Fitting a nanobody to the helices of a bAvd-like protein

A phenylalanine stands out from the helical face of this target, a bacterial bAvd-like domain-containing protein, amid leucines, arginines and glutamates. The binder is a nanobody of 118 residues. All the structures here are computed, and every effect on binding is a prediction drawn from them, with nothing measured.

The target, which may be one domain of the full protein: MRSYDTYKRIVDVTIDLPKRWKYGIGLSIEQSILSCLEELVMAKNAPRSLKAAYLIRASSHLEVTTLKMRLLLELKLANETKIFQIQANLEEIGRMLGGWLKSTQSL

The starting nanobody: QVQLVESGGGLVQPGGSLRLSCVDSRSILSTGDPNWYRQAPGKERELVAALTTTGITYYADSVKGRFTISRDNAKNTVYLQMRDLKPEDTAVYYCNLRLLRPFFGSPWGQGTQVTVSS

Predicted structure:
């Protein structure tokens, strides 16, 4: 499960943030990826006619997570290699969600 | 819709060099973070190099010191300069602009084939 593994990698970054950032942007990043996971579970369990709404929400949380990770890069708050790898994982998830969304809308 | 066209691949001997190009037809290259992925047969796609608009770079350990990512905003082009090529660099190479949208998992393009054989 790629999204869950990505969540663990994100926590590995946020746990090492300086205190003032950990409970601000760090918590915000963790919440947005968890929200993505929640929407994905809902999409998995939803009837086909409702899956698209959950997938769009999941993709939105994914994009916001990607932007927040980029902010960590710009502020030099965390290991750059880890951030780039996390962003790559998020991108792959986003492309998979796009394929899934397309398949639910071709009905 | 962002359309990126990869080119510059080909067949090359080990130790050789190639420069890949990625052209952004919608001229929005300067607002995104360009990156290159590659996918070898039977393997998952992997991030090879990345560049932020503020100049921060990333290289996979397997290519560090041999590959250089750059961009020319006037030409709306991203480059991947590959030197000292090895057989394990054989893959289809794809470019991407991160943080530019629509995001919803735009399909990968066709990429450009790089083949390194002795």

Residues are numbered sequentially along each chain, without an antibody numbering scheme. The target's phenylalanine is F84, and in the starting model the binder's CDR2 and framework L47 gather around it. CDR1 meets target R70, while CDR3 lies across the helices bearing E63 and R95. Each mutant is made from the best design so far, called the parent sequence, and compared with it.

Good or bad for predicted binding: D33E with F104N? Bad. In CDR1, the longer glutamate keeps the salt bridge to target R70 but stops packing against it. In CDR3, F104 rests on target I56 and S59, whereas the small, polar asparagine finds no lasting partner. Binder R98 also loses touch with target T66. Lost packing is a likely cause, though either substitution could be responsible, and neither is kept.

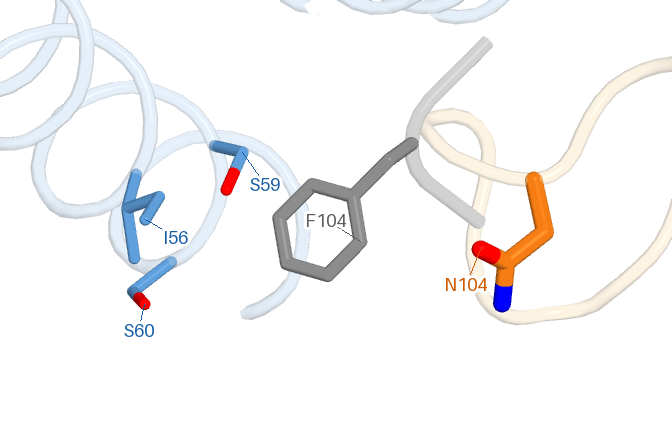
F104N near target I56, S59 and S60, with the old side chain gray, the new one orange and the target's residues blue. Throughout, dashed lines are the polar contacts of just the one model drawn; the text goes by what most predictions agree on, which may be fewer bonds.

Suppose Y58H were present. Would the nanobody be expected to bind the target more poorly? Yes, far more poorly. Y58, in CDR2, lies against target T81 and F84, and with histidine there the complex cannot be modelled with confidence. Histidine is still aromatic, but its smaller, more polar ring may cover this patch less well. The tyrosine stays.

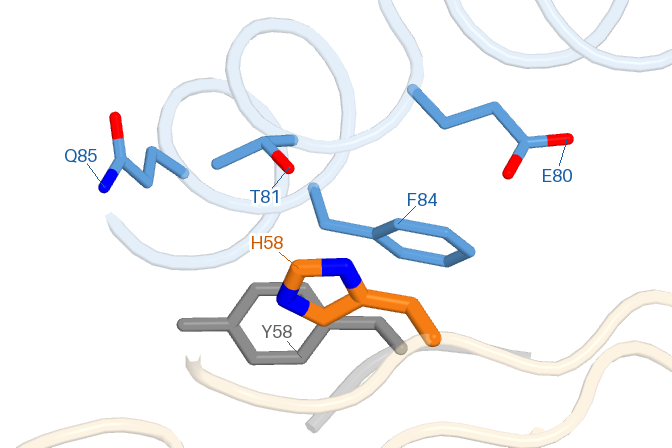
Y58H beside target E80, T81, F84 and Q85.

Is predicted binding impaired by I56T with L99M? Yes, severely, and both are dropped. I56 in CDR2 packs against target L73 and F84, and L99 in CDR3 against T66, L67 and R70. Threonine shrinks a hydrophobic side chain and adds a hydroxyl, while methionine trades a branched shape for a flexible one. No reliable arrangement of the two proteins emerges, and the blame cannot be divided.

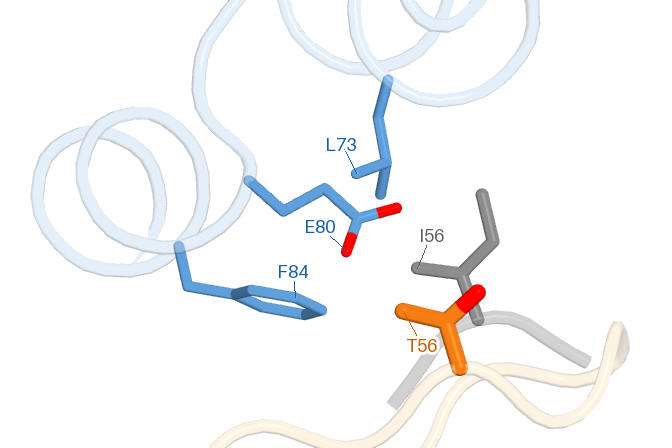
I56T beside target L73, E80 and F84.

Good or bad for binding in the model: Y58T? Very bad, so it is set aside. Threonine offers a hydroxyl as tyrosine does, but has no ring and much less reach. The binder's placement becomes uncertain, which suggests that a hydroxyl close to the backbone cannot replace the broad surface Y58 presents to target T81 and F84.

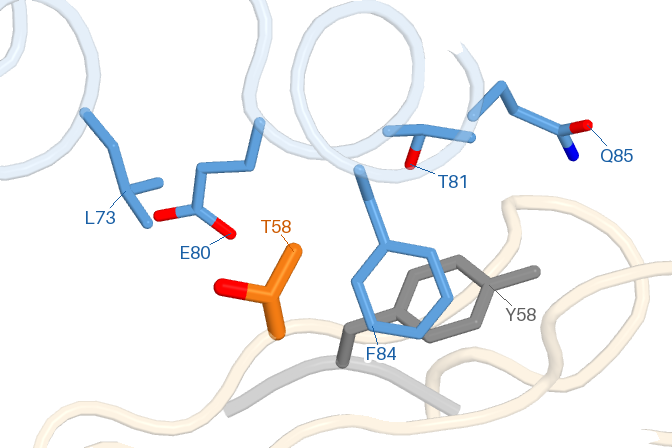
Y58T with target L73, T81, F84 and Q85 around it.

Suppose CDR3 carried G105D and S106W. Would that make a poorer binder? No, it is predicted to be about as good as before. Position 105 has no persistent contact as either glycine or aspartate. Position 106 hydrogen-bonds to target R95 through its backbone, so the bond survives the change of side chain. Tryptophan adds packing against R95, but the pair brings no net gain and the parent sequence stands.

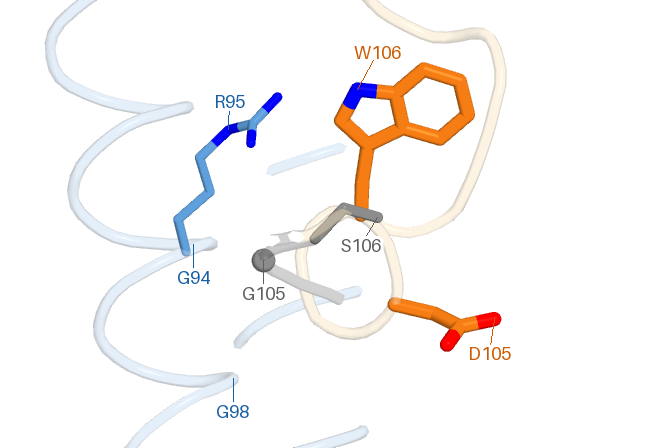
S106W and G105D near target G94, R95 and G98.

Is modelled binding impaired by L99I? Yes, it is impaired, and leucine is retained. Isoleucine has the same atoms but branches nearer the backbone, and it fails to hold leucine's contacts with target T66, L67 and R70. Packing also disappears between binder D33 and target R70, R98 and T66, and F103 and L62. The altered shape seems to unsettle the surrounding interface.

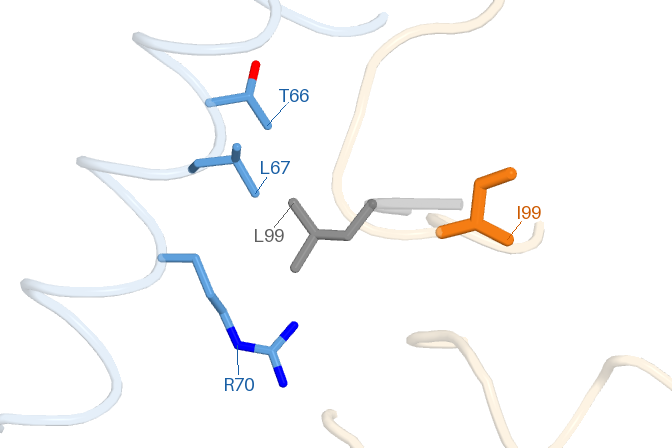
L99I facing target T66, L67 and R70.

Good or bad for predicted binding: T52P? Very bad, and it goes no further. T52 in CDR2 touches target F84, and the proline mutant has no dependable bound structure. Proline removes a backbone NH and restricts the chain's angles, so it may distort the loop that also presents T53, I56 and Y58.

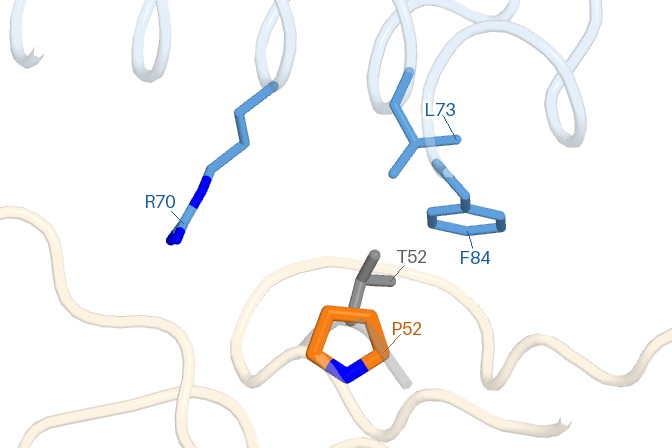
T52P near target R70, L73 and F84.

Suppose L99P were present. Would the model show a poorer binder? No, one about as good as before. Proline gives up leucine's packing and only grazes target R70. The binder also loses the packing of D33 on R70, R98 on T66 and F104 on I56. However, its L100 now lies against target E91 and R95, and its P107 backbone hydrogen-bonds to R95. These gains may offset the losses, a compensation not seen with isoleucine. With no overall advantage, the parent sequence remains.

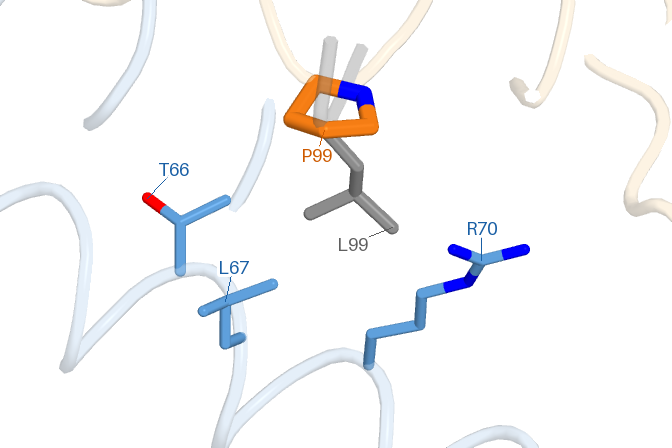
L99P alongside target T66, L67 and R70.

Is binding expected to be impaired by D33Q? Yes, greatly. D33 both packs against target R70 and forms a salt bridge with it. Glutamine can make hydrogen bonds but is longer and uncharged, and the prediction no longer settles on a trustworthy complex. The charge probably matters, since the earlier glutamate mutant kept the salt bridge and suffered less. Aspartate stays.

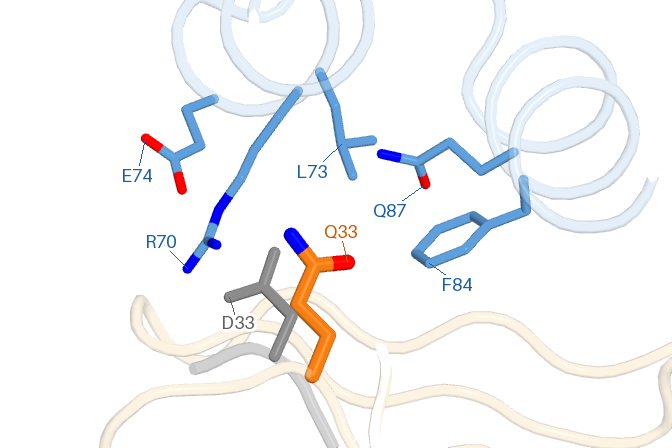
D33Q among target R70, L73, E74, F84 and Q87.

Good or bad for computed binding: Y58L? Very bad, so it is discarded. Leucine might seem a natural partner for target F84, yet the binder cannot be placed convincingly. Taken with histidine and threonine, this suggests that the patch at T81 and F84 suits a large, flat ring, and that hydrophobicity alone is insufficient.

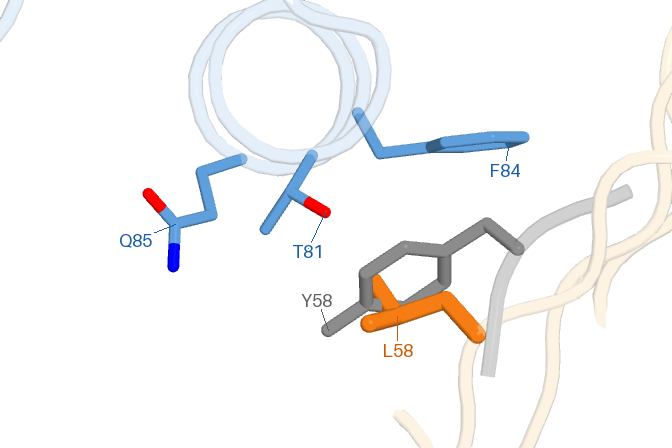
Y58L next to target T81, F84 and Q85.

Suppose I56L and R98H were present together. Would predicted binding be poorer? Yes, poorer, and neither is kept. Leucine at 56 still touches target L73 but loses F84. In CDR3, R98 packs against target T66 and Q87 and hydrogen-bonds to Q87, whereas the shorter histidine packs and hydrogen-bonds with E91. The binder shifts, bringing its L100 onto target L67 and its P102 onto L62 and E63. Meanwhile F103 stops packing on those last two, and D33 on R70. The new contacts apparently fall short of those they replace.

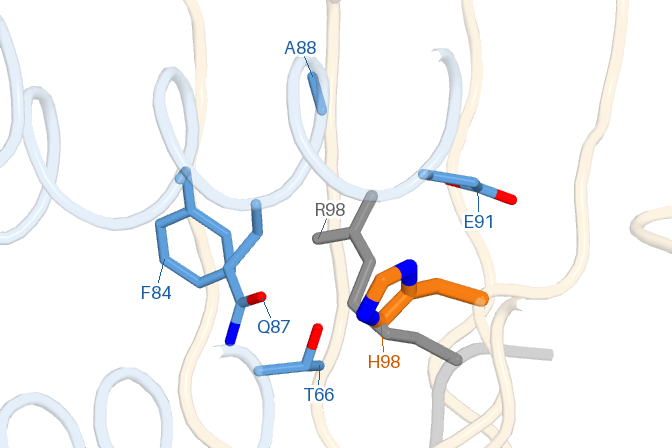
R98H amid target T66, F84, Q87, A88 and E91.

Is predicted binding impaired by D33G with G105S? Yes, badly, and the parent sequence is unchanged. Glycine removes the side chain that pairs with target R70, while serine fills a position with no stable contact. The modelled complex is too uncertain to read. The lost aspartate is the likelier cause, given D33Q, but this pair does not isolate it.

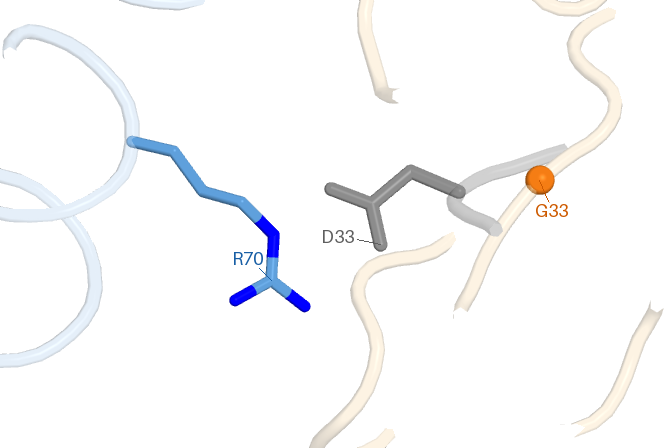
D33G near target R70, with the mutant laid onto the pose of the parent sequence.

Good or bad for modelled binding: Y58V with S106G? Very bad, and both are left behind. Valine removes the ring from target T81 and F84. Glycine could still make the backbone bond from 106 to target R95, though it may loosen CDR3. No credible binding geometry appears, which fits the other substitutions at 58 without clearing S106G.

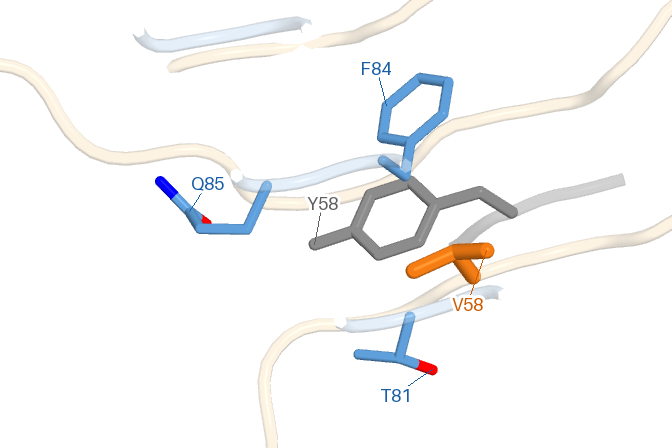
Y58V opposite target T81, F84 and Q85.

Suppose N96R were present. Would the nanobody be a poorer binder? Yes, a much poorer one by prediction, so asparagine stays. At the base of CDR3, N96 hydrogen-bonds to both target E91 and R95, as suits an amide that can donate and accept. Arginine might pair with E91, but it is much longer and brings a positive charge near R95. Crowding or repulsion could explain why no well-defined complex is found.

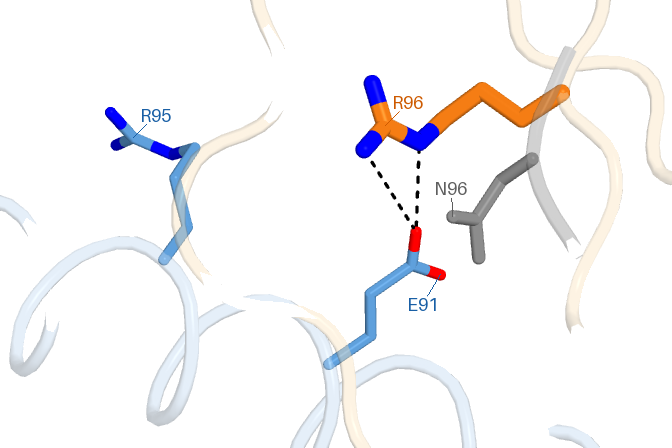
N96R close to target E91 and R95.

Is computed binding impaired by T53Y with I56L? Yes, heavily, and neither is carried forward. In CDR2, T53 hydrogen-bonds to target R70, and a bulky tyrosine would put its hydroxyl much farther out. Leucine reshapes the side chain lying on target L73 and F84. The model gives no clear placement, and since I56L is never tested alone, its share is unknown.

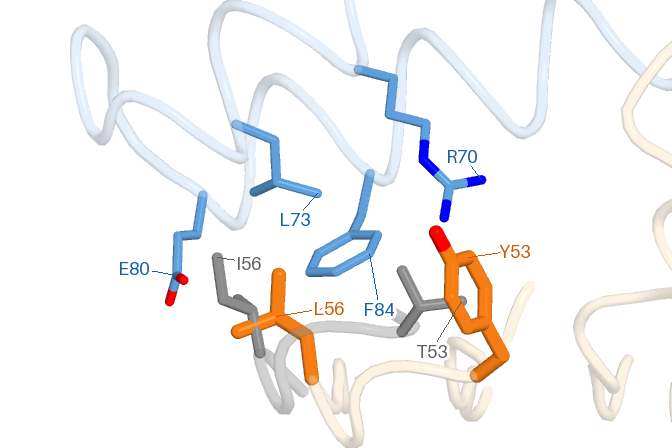
I56L and T53Y beside target R70, L73, E80 and F84.

Good or bad for predicted binding: T52I? Good. Isoleucine keeps threonine's contact with target F84 and also reaches L73. It preserves the branch near the backbone while replacing a hydroxyl with a larger hydrocarbon group, which plausibly fills this hydrophobic patch better without the constraints of proline. The T52I mutant becomes the parent sequence.

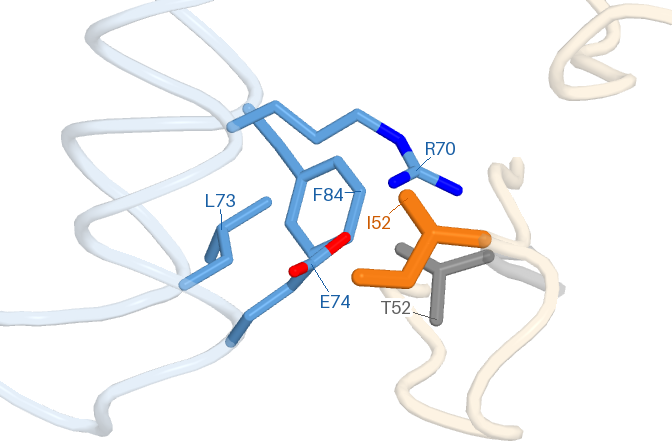
T52I with target R70, L73, E74 and F84 nearby.

Suppose G105W were added. Would binding be expected to suffer? No, it is predicted to be about as good as before. In the new parent sequence, G105 just brushes target G94 and G98. Tryptophan packs against target R95 instead, but as with the mutant carrying S106W, extra contact there yields no evident benefit. G105W is not adopted.

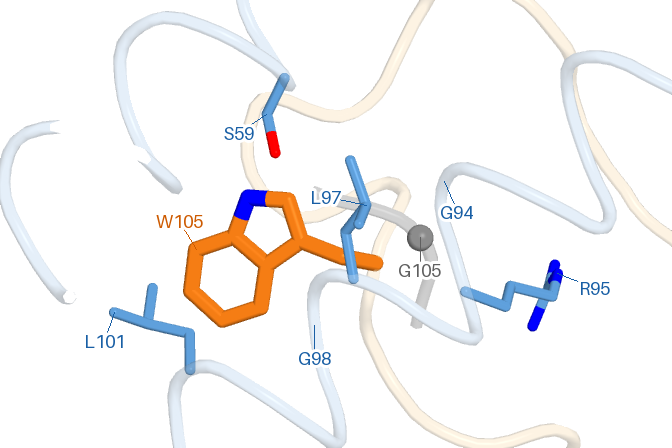
G105W near target G94, R95, G98 and L101.

Is predicted binding impaired by F104M with G105T? Not at all; it is greatly enhanced. In the current parent sequence, F104 touches target S59 and L101. Methionine keeps both and adds L55, I56, L97 and G98, perhaps because a flexible chain can enter a space between helices that a rigid ring cannot. T105 has no lasting contact. Binder F103 regains its backbone hydrogen bond to target E63, while R98 loses its hydrogen bond to Q87. The contacts point to methionine, but threonine may help shape the loop, so the credit belongs to the pair. Both are kept.

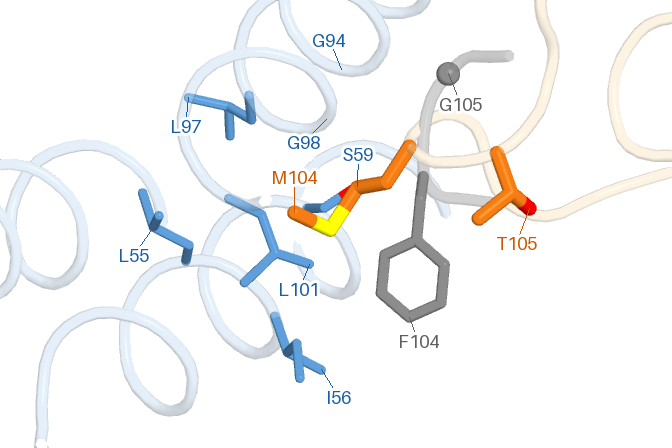
F104M and G105T beside target L55, I56, S59, L97, G98 and L101.

The best design overall carries T52I, F104M and G105T. Its interface is modelled with confidence, and it is predicted to bind far better than the starting nanobody.

Its sequence: QVQLVESGGGLVQPGGSLRLSCVDSRSILSTGDPNWYRQAPGKERELVAALITTGITYYADSVKGRFTISRDNAKNTVYLQMRDLKPEDTAVYYCNLRLLRPFMTSPWGQGTQVTVSS

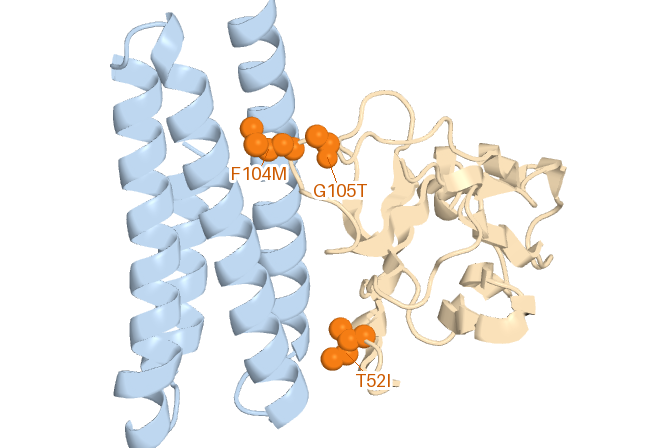
The whole final complex, with the target pale blue, the binder pale orange and the side chains that differ from the start as orange spheres.

On this target, the predictions favor well-fitted hydrophobic side chains in two places. Around target L73 and F84, they favor isoleucine at binder positions 52 and 56 and tyrosine at 58, which in the final model also hydrogen-bonds to target Q85. In the patch lined by target L55, I56, L97 and L101, they favor methionine at 104, accompanied by threonine at 105, with the neighboring F103 lying between target L62 and G94.

They also favor keeping the binder's polar partners: a short acid at 33 and threonine at 53 for target R70, a compact amide at 96 for E91 and R95, and arginine at 98, which ends up in a salt bridge with E91. The evidence for 53, 56 and 98 comes from paired substitutions and is less direct. At 99, leucine suits target T66 and L67, although proline is tolerated with a different set of contacts.

The predictions argue against smaller side chains at 58, loss of the charge at 33, proline at 52, arginine at 96 and isoleucine at 99. They show no reward for simply adding tryptophan against target R95.